Biochemist: The target is an aminopeptidase from Gammaproteobacteria, possibly one domain of it: MEMINRKLYPELDLLLWDMHNTYVEPETAFRIYEERWRYVDKTKISESEERLIADLVKDFGGGIFMPA

The starting nanobody, numbered sequentially along its chain, is: QVQLQESGGGLVQPGGSLRLSCAASGDVDSIYTVGWYRQSPGKQRELVATISFGGHTRHVYSVKGRFTISRENAKNAWYLQMNSLKPEDTGVYYCHAETFKGVQSWGQGTQVTVSS

The predicted pose of the binder on its target:
């Protein structure tokens, strides 16, 4: 899975408050989504961002999404 | 495996309201989308509404403004609030789940009857 441009994914971009790089490793993005899910505004997630998360869950979570 | 159990069906007069519930057990963290389907006698089962794991909802045109799908994360439960019920809403309502890997599960269904 390719490096992720955080600027395409508004909720991910917000969750990466402590990182500066525009491109982020997919496994890092997956862990950030799980660890920081409580900060996601579920009313604002686009269908494209949901597809990204579903792909990350398949690739790194074995089909299981376990938000903290 | 995901197991689903519906409740909340019944008999109601036209214009009335019902709230259906769907409780999930098993591999609930694998669930990607939950939906409500309905089946009238002699017809195929049809989609009513869906809600994704991220909260994105869709409702078919015939129920827009009258039905609302929602989720309650603390209970692994989903709801279908049905307002302004019409006789054509009569049928068996099924809860459906699809996992991130595409595995589907169905509940047993709950009867909704809208009659004078």
């Amino acid at each position: 899975m390719e490096m992720i441009n955080r600027k395409l994914y508004p909720e991910l971009d917000l969750l990466l408050w402590d990182m500066h790089n525009t491109y982020v490793e997919p496994e890092t993005a997956f862990r950030i989504y799980e660890e920081r899910w409580r900060y996601v505004d579920k009313t604002k997630i686009s269908e494209s961002e949901e597809r990204l998360i579903a792909d990350l869950v398949k690739d790194f979570g074995g089909g299981i999404f376990m938000p903290a | 495996q995901v197991q689903l159990q519906e409740s909340g069906g019944g008999l109601v007069q036209p214009g009335g309201s019902l709230r259906l519930s769907c409780a999930a057990s098993g591999d609930v963290d694998s669930i990607y989308t939950v939906g409500w389907y309905r089946q009238s006698p002699g017809k195929q089962r049809e989609l009513v509404a869906t809600i994704s794991f991220g909260g994105h909802t869709r409702h078919v045109y015939s129920v827009k403004g009258r039905f609302t799908i929602s989720r309650e994360n603390a209970k692994n439960a989903w709801y279908l609030q049905m307002n302004s019920l019409k006789p054509e809403d009569t049928g068996v309502y099924y809860c459906h789940a699809e996992t991130f890997k595409g595995v589907q599960s169905w509940g047993q269904g709950t009867q909704v009857t809208v009659s004078s």

Structural biologist: All structures and outcomes here are computed predictions, with nothing measured by experiment.

Biochemist: What does G54->K + G55->F do in CDR2?

Structural biologist: It comes out far behind in the prediction, with no reliable pose. Both glycines graze the target's E50, and G54 also skims its W37, K42 and I45. Two large side chains probably cannot fit there.

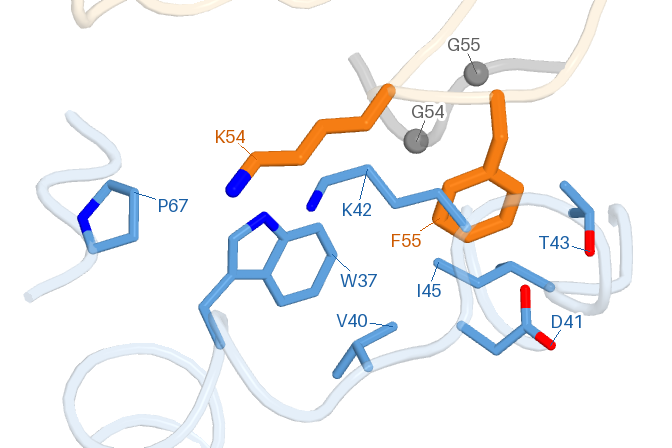
G54->K + G55->F near target W37, K42 and I45, with old side chains gray, new ones orange and target residues blue. Only one of the repeated predictions is pictured each time, with dashes for its possible hydrogen bonds; the text goes by what most predictions agree on, which may be fewer bonds.

Biochemist: And Y32->W, in CDR1?

Structural biologist: The prediction puts it far behind. Tyrosine rests against the target's helical A54, while tryptophan leaves the placement uncertain, perhaps because its double ring is too wide.

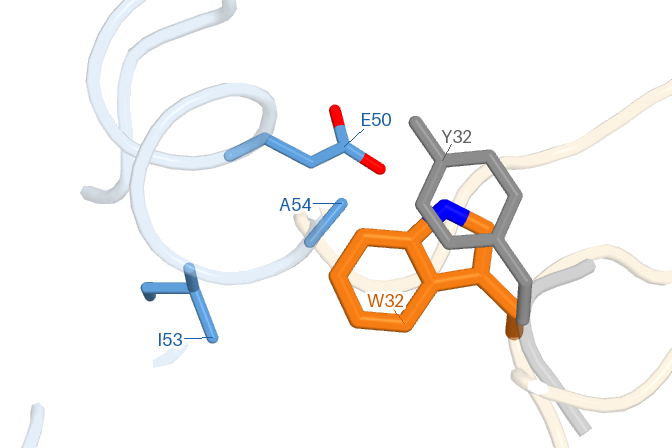
Y32->W beside target E50, I53 and A54.

Biochemist: What about F53->D, in CDR2?

Structural biologist: Far behind as well. The phenylalanine nestles among the target's W37, E50, I53 and F65. Aspartate yields no dependable pose, plausibly because it brings a negative charge into a largely hydrophobic site beside a glutamate.

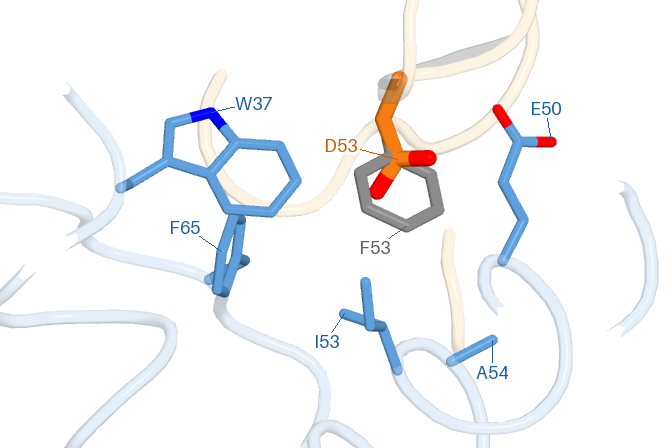
F53->D among target W37, E50, I53 and F65.

Biochemist: How does S30->A + F53->Y fare?

Structural biologist: It comes out far behind, without a settled pose. S30, in CDR1, only brushes the target's G63 and I64, so I suspect the hydroxyl added to the well-packed F53, but this pair cannot show that.

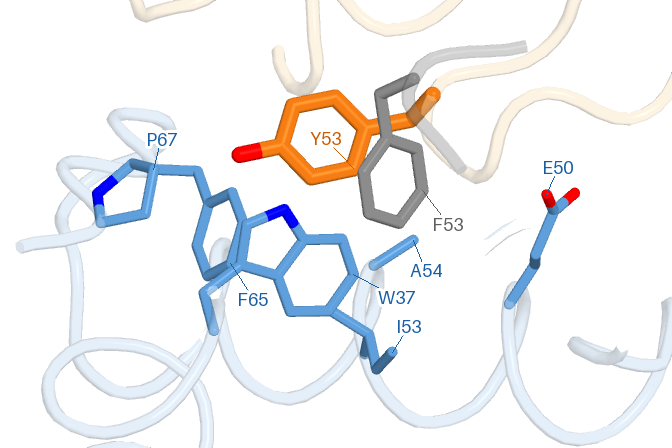
F53->Y among target W37, E50, I53 and F65.

Biochemist: And G54->A?

Structural biologist: That comes out ahead in the prediction and becomes the incumbent. Where glycine only grazed the target, alanine sits against its E50. The methyl group probably fills a small gap and may steady the loop.

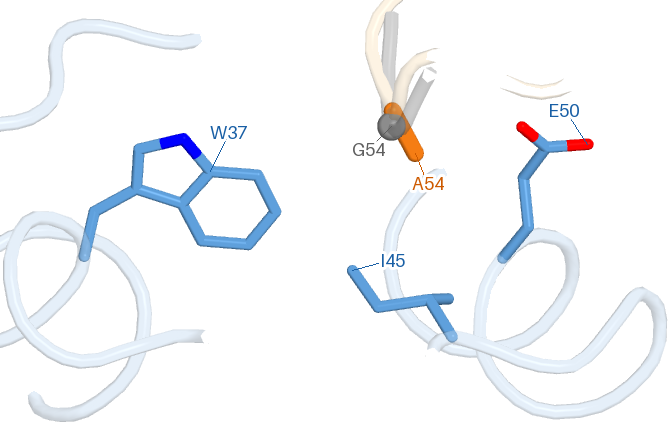
G54->A near target W37, I45 and E50.

Biochemist: What happens with A54->R in the nanobody?

Structural biologist: It lands far behind. Arginine could in principle pair with the target's E50, which alanine touches, but no convincing pose emerges. The space seems too small for it.

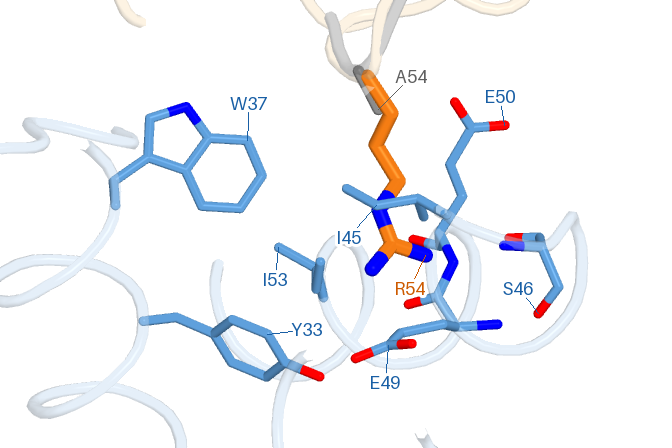
A54->R near target W37, I45, E49 and E50.

Biochemist: And F53->K + A54->K?

Structural biologist: Again far behind, with no trustworthy placement. The lysines replace both the ring against the target's W37, I53 and F65 and the methyl against its E50. Opposite charge evidently cannot compensate, though neither change is isolated.

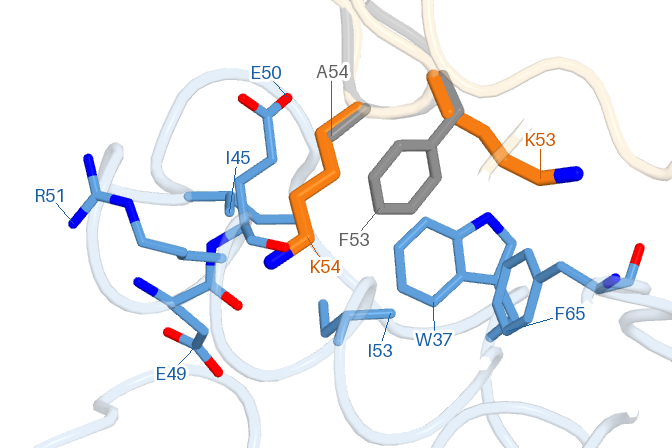
F53->K + A54->K near target W37, E50, I53 and F65.

Biochemist: What about S52->N + K101->D, in CDR2 and CDR3?

Structural biologist: The pair comes out behind. Asparagine keeps serine's hydrogen bond to the target's E50, but aspartate loses lysine's bond to the target's G62 backbone and its packing along G62 and G63. The nanobody's H56 also leaves target S46. Either change could be responsible.

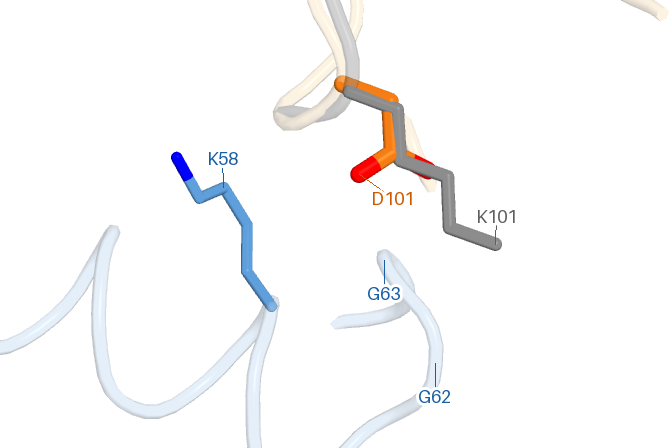
K101->D beside target K58, G62 and G63.

Biochemist: How about Y32->F + H56->Y?

Structural biologist: This variant finishes behind, despite added contacts. F32 touches the target's E50 as well as its A54. In CDR2, Y56 hydrogen-bonds to the backbone of target I45, S46 and E47, but gives up histidine's bond to E50, which the nanobody's A54 backbone now bonds. The contacts don't clearly explain the setback.

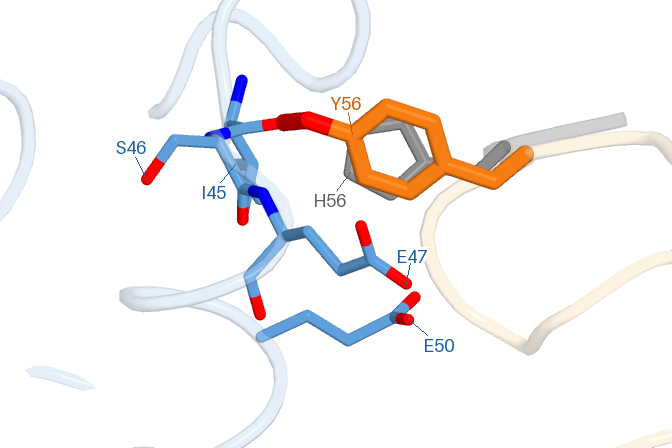
H56->Y beside target I45, S46, E47 and E50.

Biochemist: What does K101->F do?

Structural biologist: It comes out ahead and takes over as incumbent. The hydrogen bond to the target's G62 goes, but the ring lies on its G62 and G63 and reaches its K58. Glycines expose flat backbone, which probably suits an aromatic face.

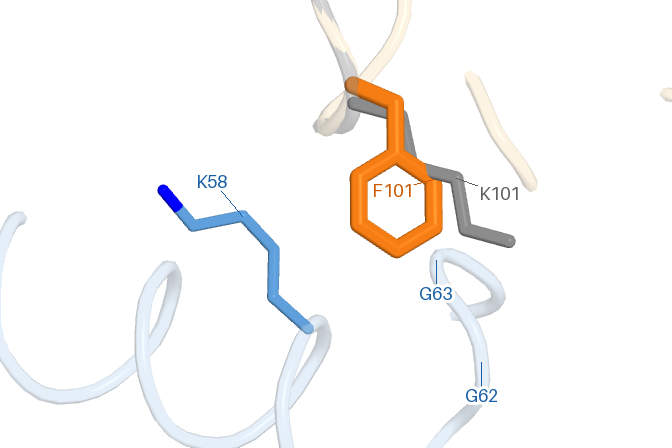
K101->F beside target K58, G62 and G63.

Biochemist: And next door, F100->G?

Structural biologist: The prediction leaves it far behind. This CDR3 ring spans the target's helical A54 and V57 and its loop residues G63 and F65. With glycine there is no reliable pose, suggesting that a hydrophobic anchor is gone.

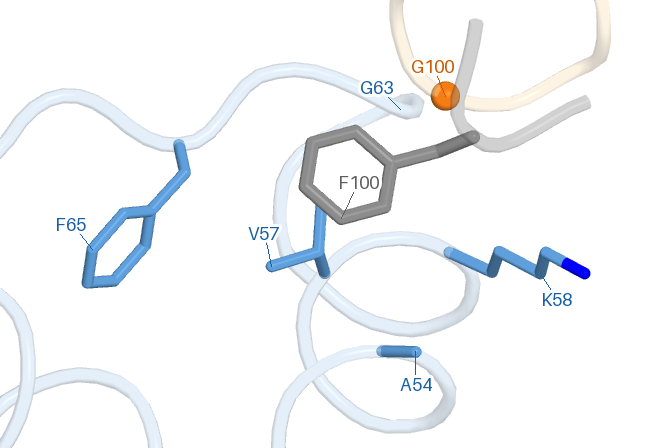
F100->G near target A54, V57, G63 and F65.

Biochemist: What about S52->N alone?

Structural biologist: It falls far behind. The hydrogen bond to the target's E50 survives, but the nanobody's A54 comes away from E50 and its H56 from target S46. The larger amide may nudge CDR2 out of place.

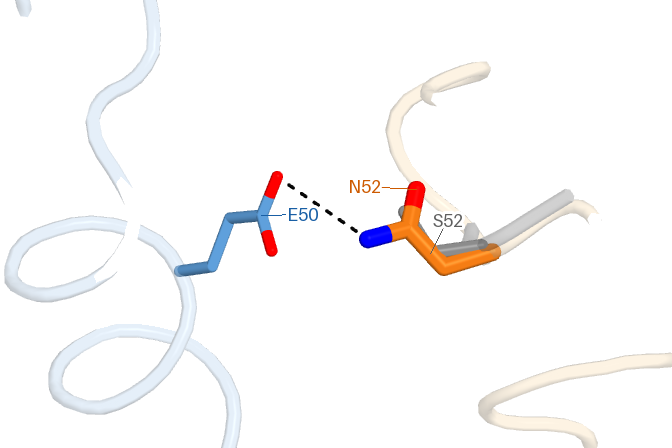
S52->N beside target E50.

Biochemist: How does F101->I compare?

Structural biologist: It comes out behind. Isoleucine only skims the target's K58 and G63 and misses G62. Branching near the backbone probably keeps it from covering that surface as the ring does.

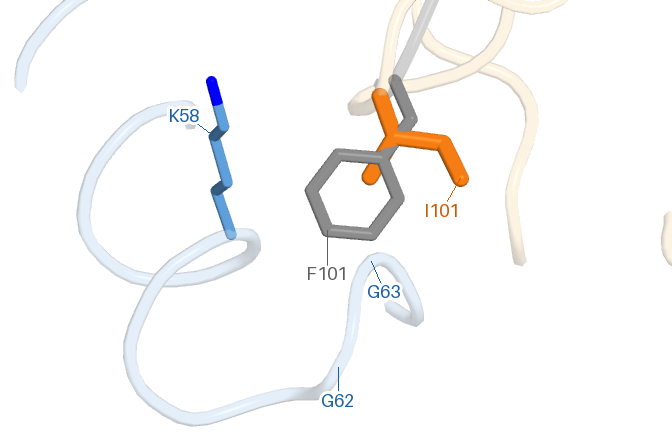
F101->I beside target K58, G62 and G63.

Biochemist: And Y32->N?

Structural biologist: It comes out about level, so the incumbent stays. Asparagine makes no lasting contact with the target, which suggests that tyrosine's touch on target A54 contributes little, even though tryptophan is poorly tolerated.

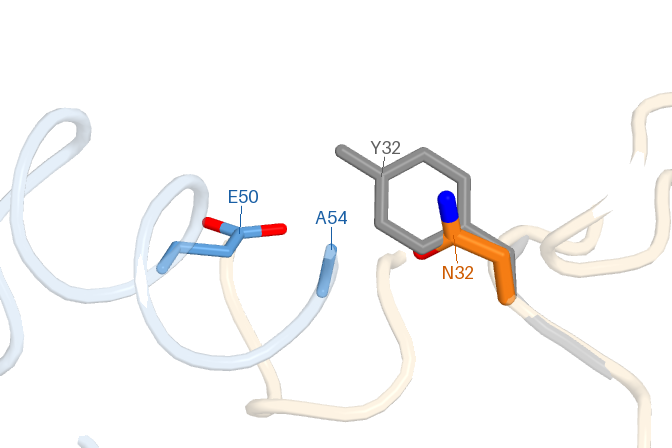
Y32->N near target E50 and A54.

Biochemist: What about F101->L?

Structural biologist: Roughly a tie, and phenylalanine stays. Leucine loses the target's G62 but still presses on its K58 and G63. Since isoleucine does not, shape seems to matter more than aromaticity.

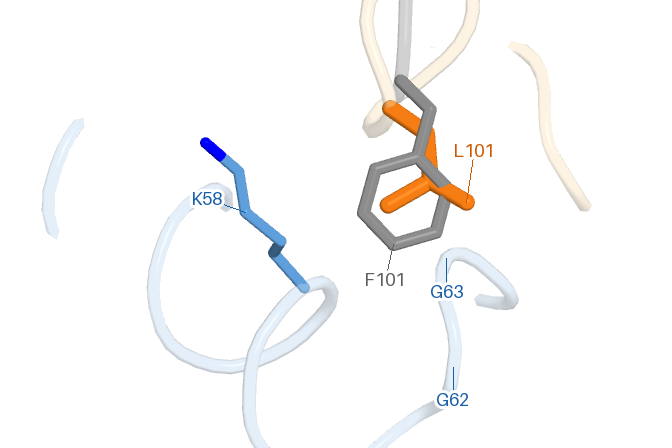
F101->L beside target K58, G62 and G63.

Biochemist: What happens with D29->Y, in CDR1?

Structural biologist: It comes out ahead and is the new incumbent. Both residues make a backbone-to-backbone hydrogen bond with the target's F65 and lean on its M66, so the contacts don't explain the gain. A ring may simply suit those hydrophobic neighbours better than a charge.

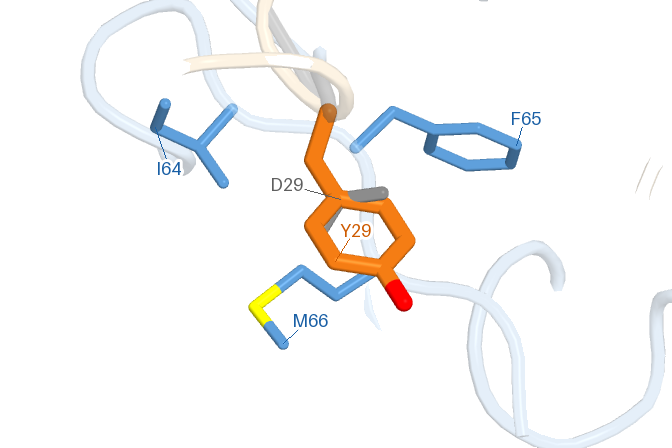
D29->Y beside target I64, F65 and M66.

Biochemist: And the nanobody's A54->F?

Structural biologist: That ends up far behind. Alanine now touches the target's W37, I45 and E50, and phenylalanine adds its I53. But the nanobody's F53 loses E50 and I53, while its Y32 picks up E50. The new ring seems to displace its neighbour.

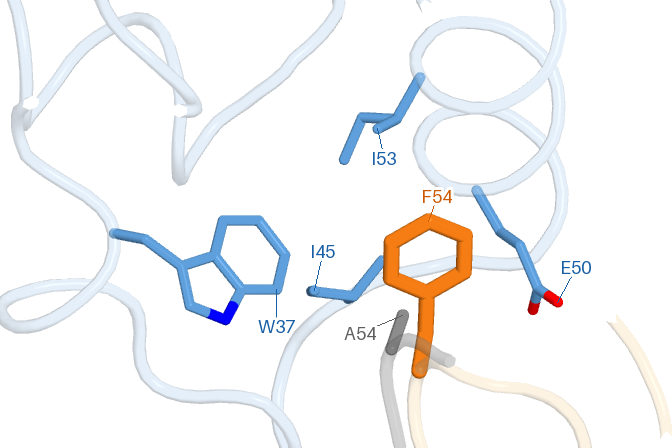
A54->F among target W37, I45, E50 and I53.

Biochemist: What about F53->Y alone?

Structural biologist: It comes out far behind, with no credible pose to replace phenylalanine's packing against the target's E50, I53 and F65. One hydroxyl is enough, presumably because the site is too tight or too nonpolar for it.

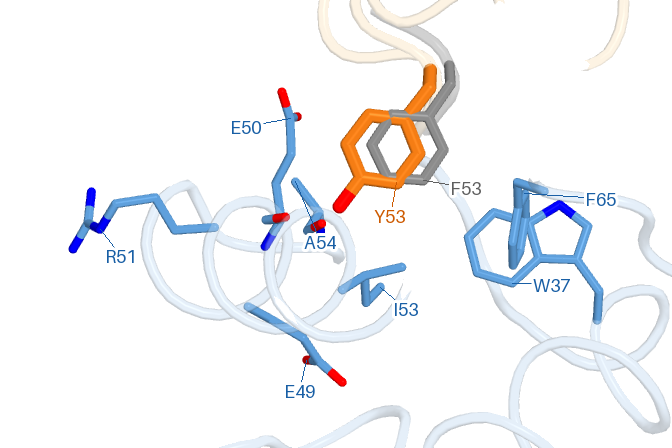
F53->Y among target W37, E50, I53 and F65.

Biochemist: And S30->R + H56->L?

Structural biologist: The pair comes out ahead in the prediction and is kept. Where serine only brushed the target's loop, arginine reaches its G62 backbone with a hydrogen bond and lies along its I64. Leucine trades histidine's contacts with target I45, S46 and E50, including two hydrogen bonds, for packing on E47. The nanobody's Y32 and S52 settle against E50 as its A54 withdraws, and its F53 gains target A54. Neither change can take the credit alone.

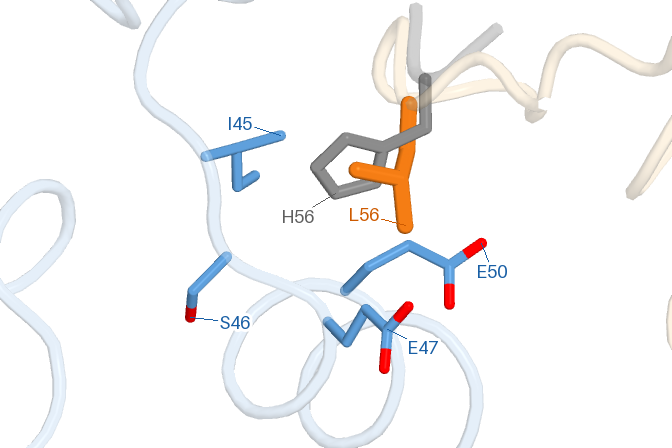
H56->L near target I45, S46, E47 and E50.

Biochemist: Which design is best overall?

Structural biologist: That one, carrying D29->Y + S30->R + G54->A + H56->L + K101->F. It comes out far ahead of the start, with a confidently predicted interface: QVQLQESGGGLVQPGGSLRLSCAASGDVYRIYTVGWYRQSPGKQRELVATISFAGLTRHVYSVKGRFTISRENAKNAWYLQMNSLKPEDTGVYYCHAETFFGVQSWGQGTQVTVSS

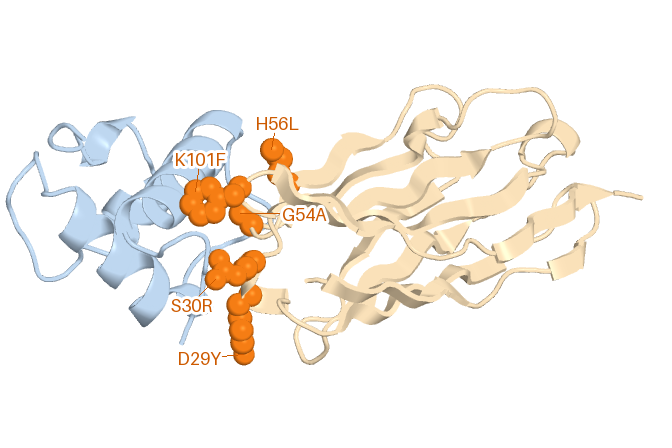
The final complex, with the target pale blue, the nanobody pale orange and side chains differing from the start as orange spheres.

Biochemist: So what does this target want from a binder?

Structural biologist: The predictions favor two phenylalanine anchors: the nanobody's F53 among the target's W37, E50, I53, A54 and F65, and its F100 across target A54, V57, G63 and F65. They favor small residues flanking F53, with serine at 52 bonding target E50 and alanine at 54 against target W37 and I45.

Along the target's loop, they favor phenylalanine or leucine at nanobody position 101, covering target K58 and G63, and tyrosine at 29, against target F65 and M66. R30 and L56 are favored as a pair, and the nanobody's unchanged R58 forms a modelled salt bridge with target E47.

On the nanobody, the predictions argue against charge or a hydroxyl at 53, bulk at 54, asparagine at 52, tryptophan at 32, glycine at 100 and isoleucine at 101. An extra contact is unlikely to help if it pushes an anchor aside.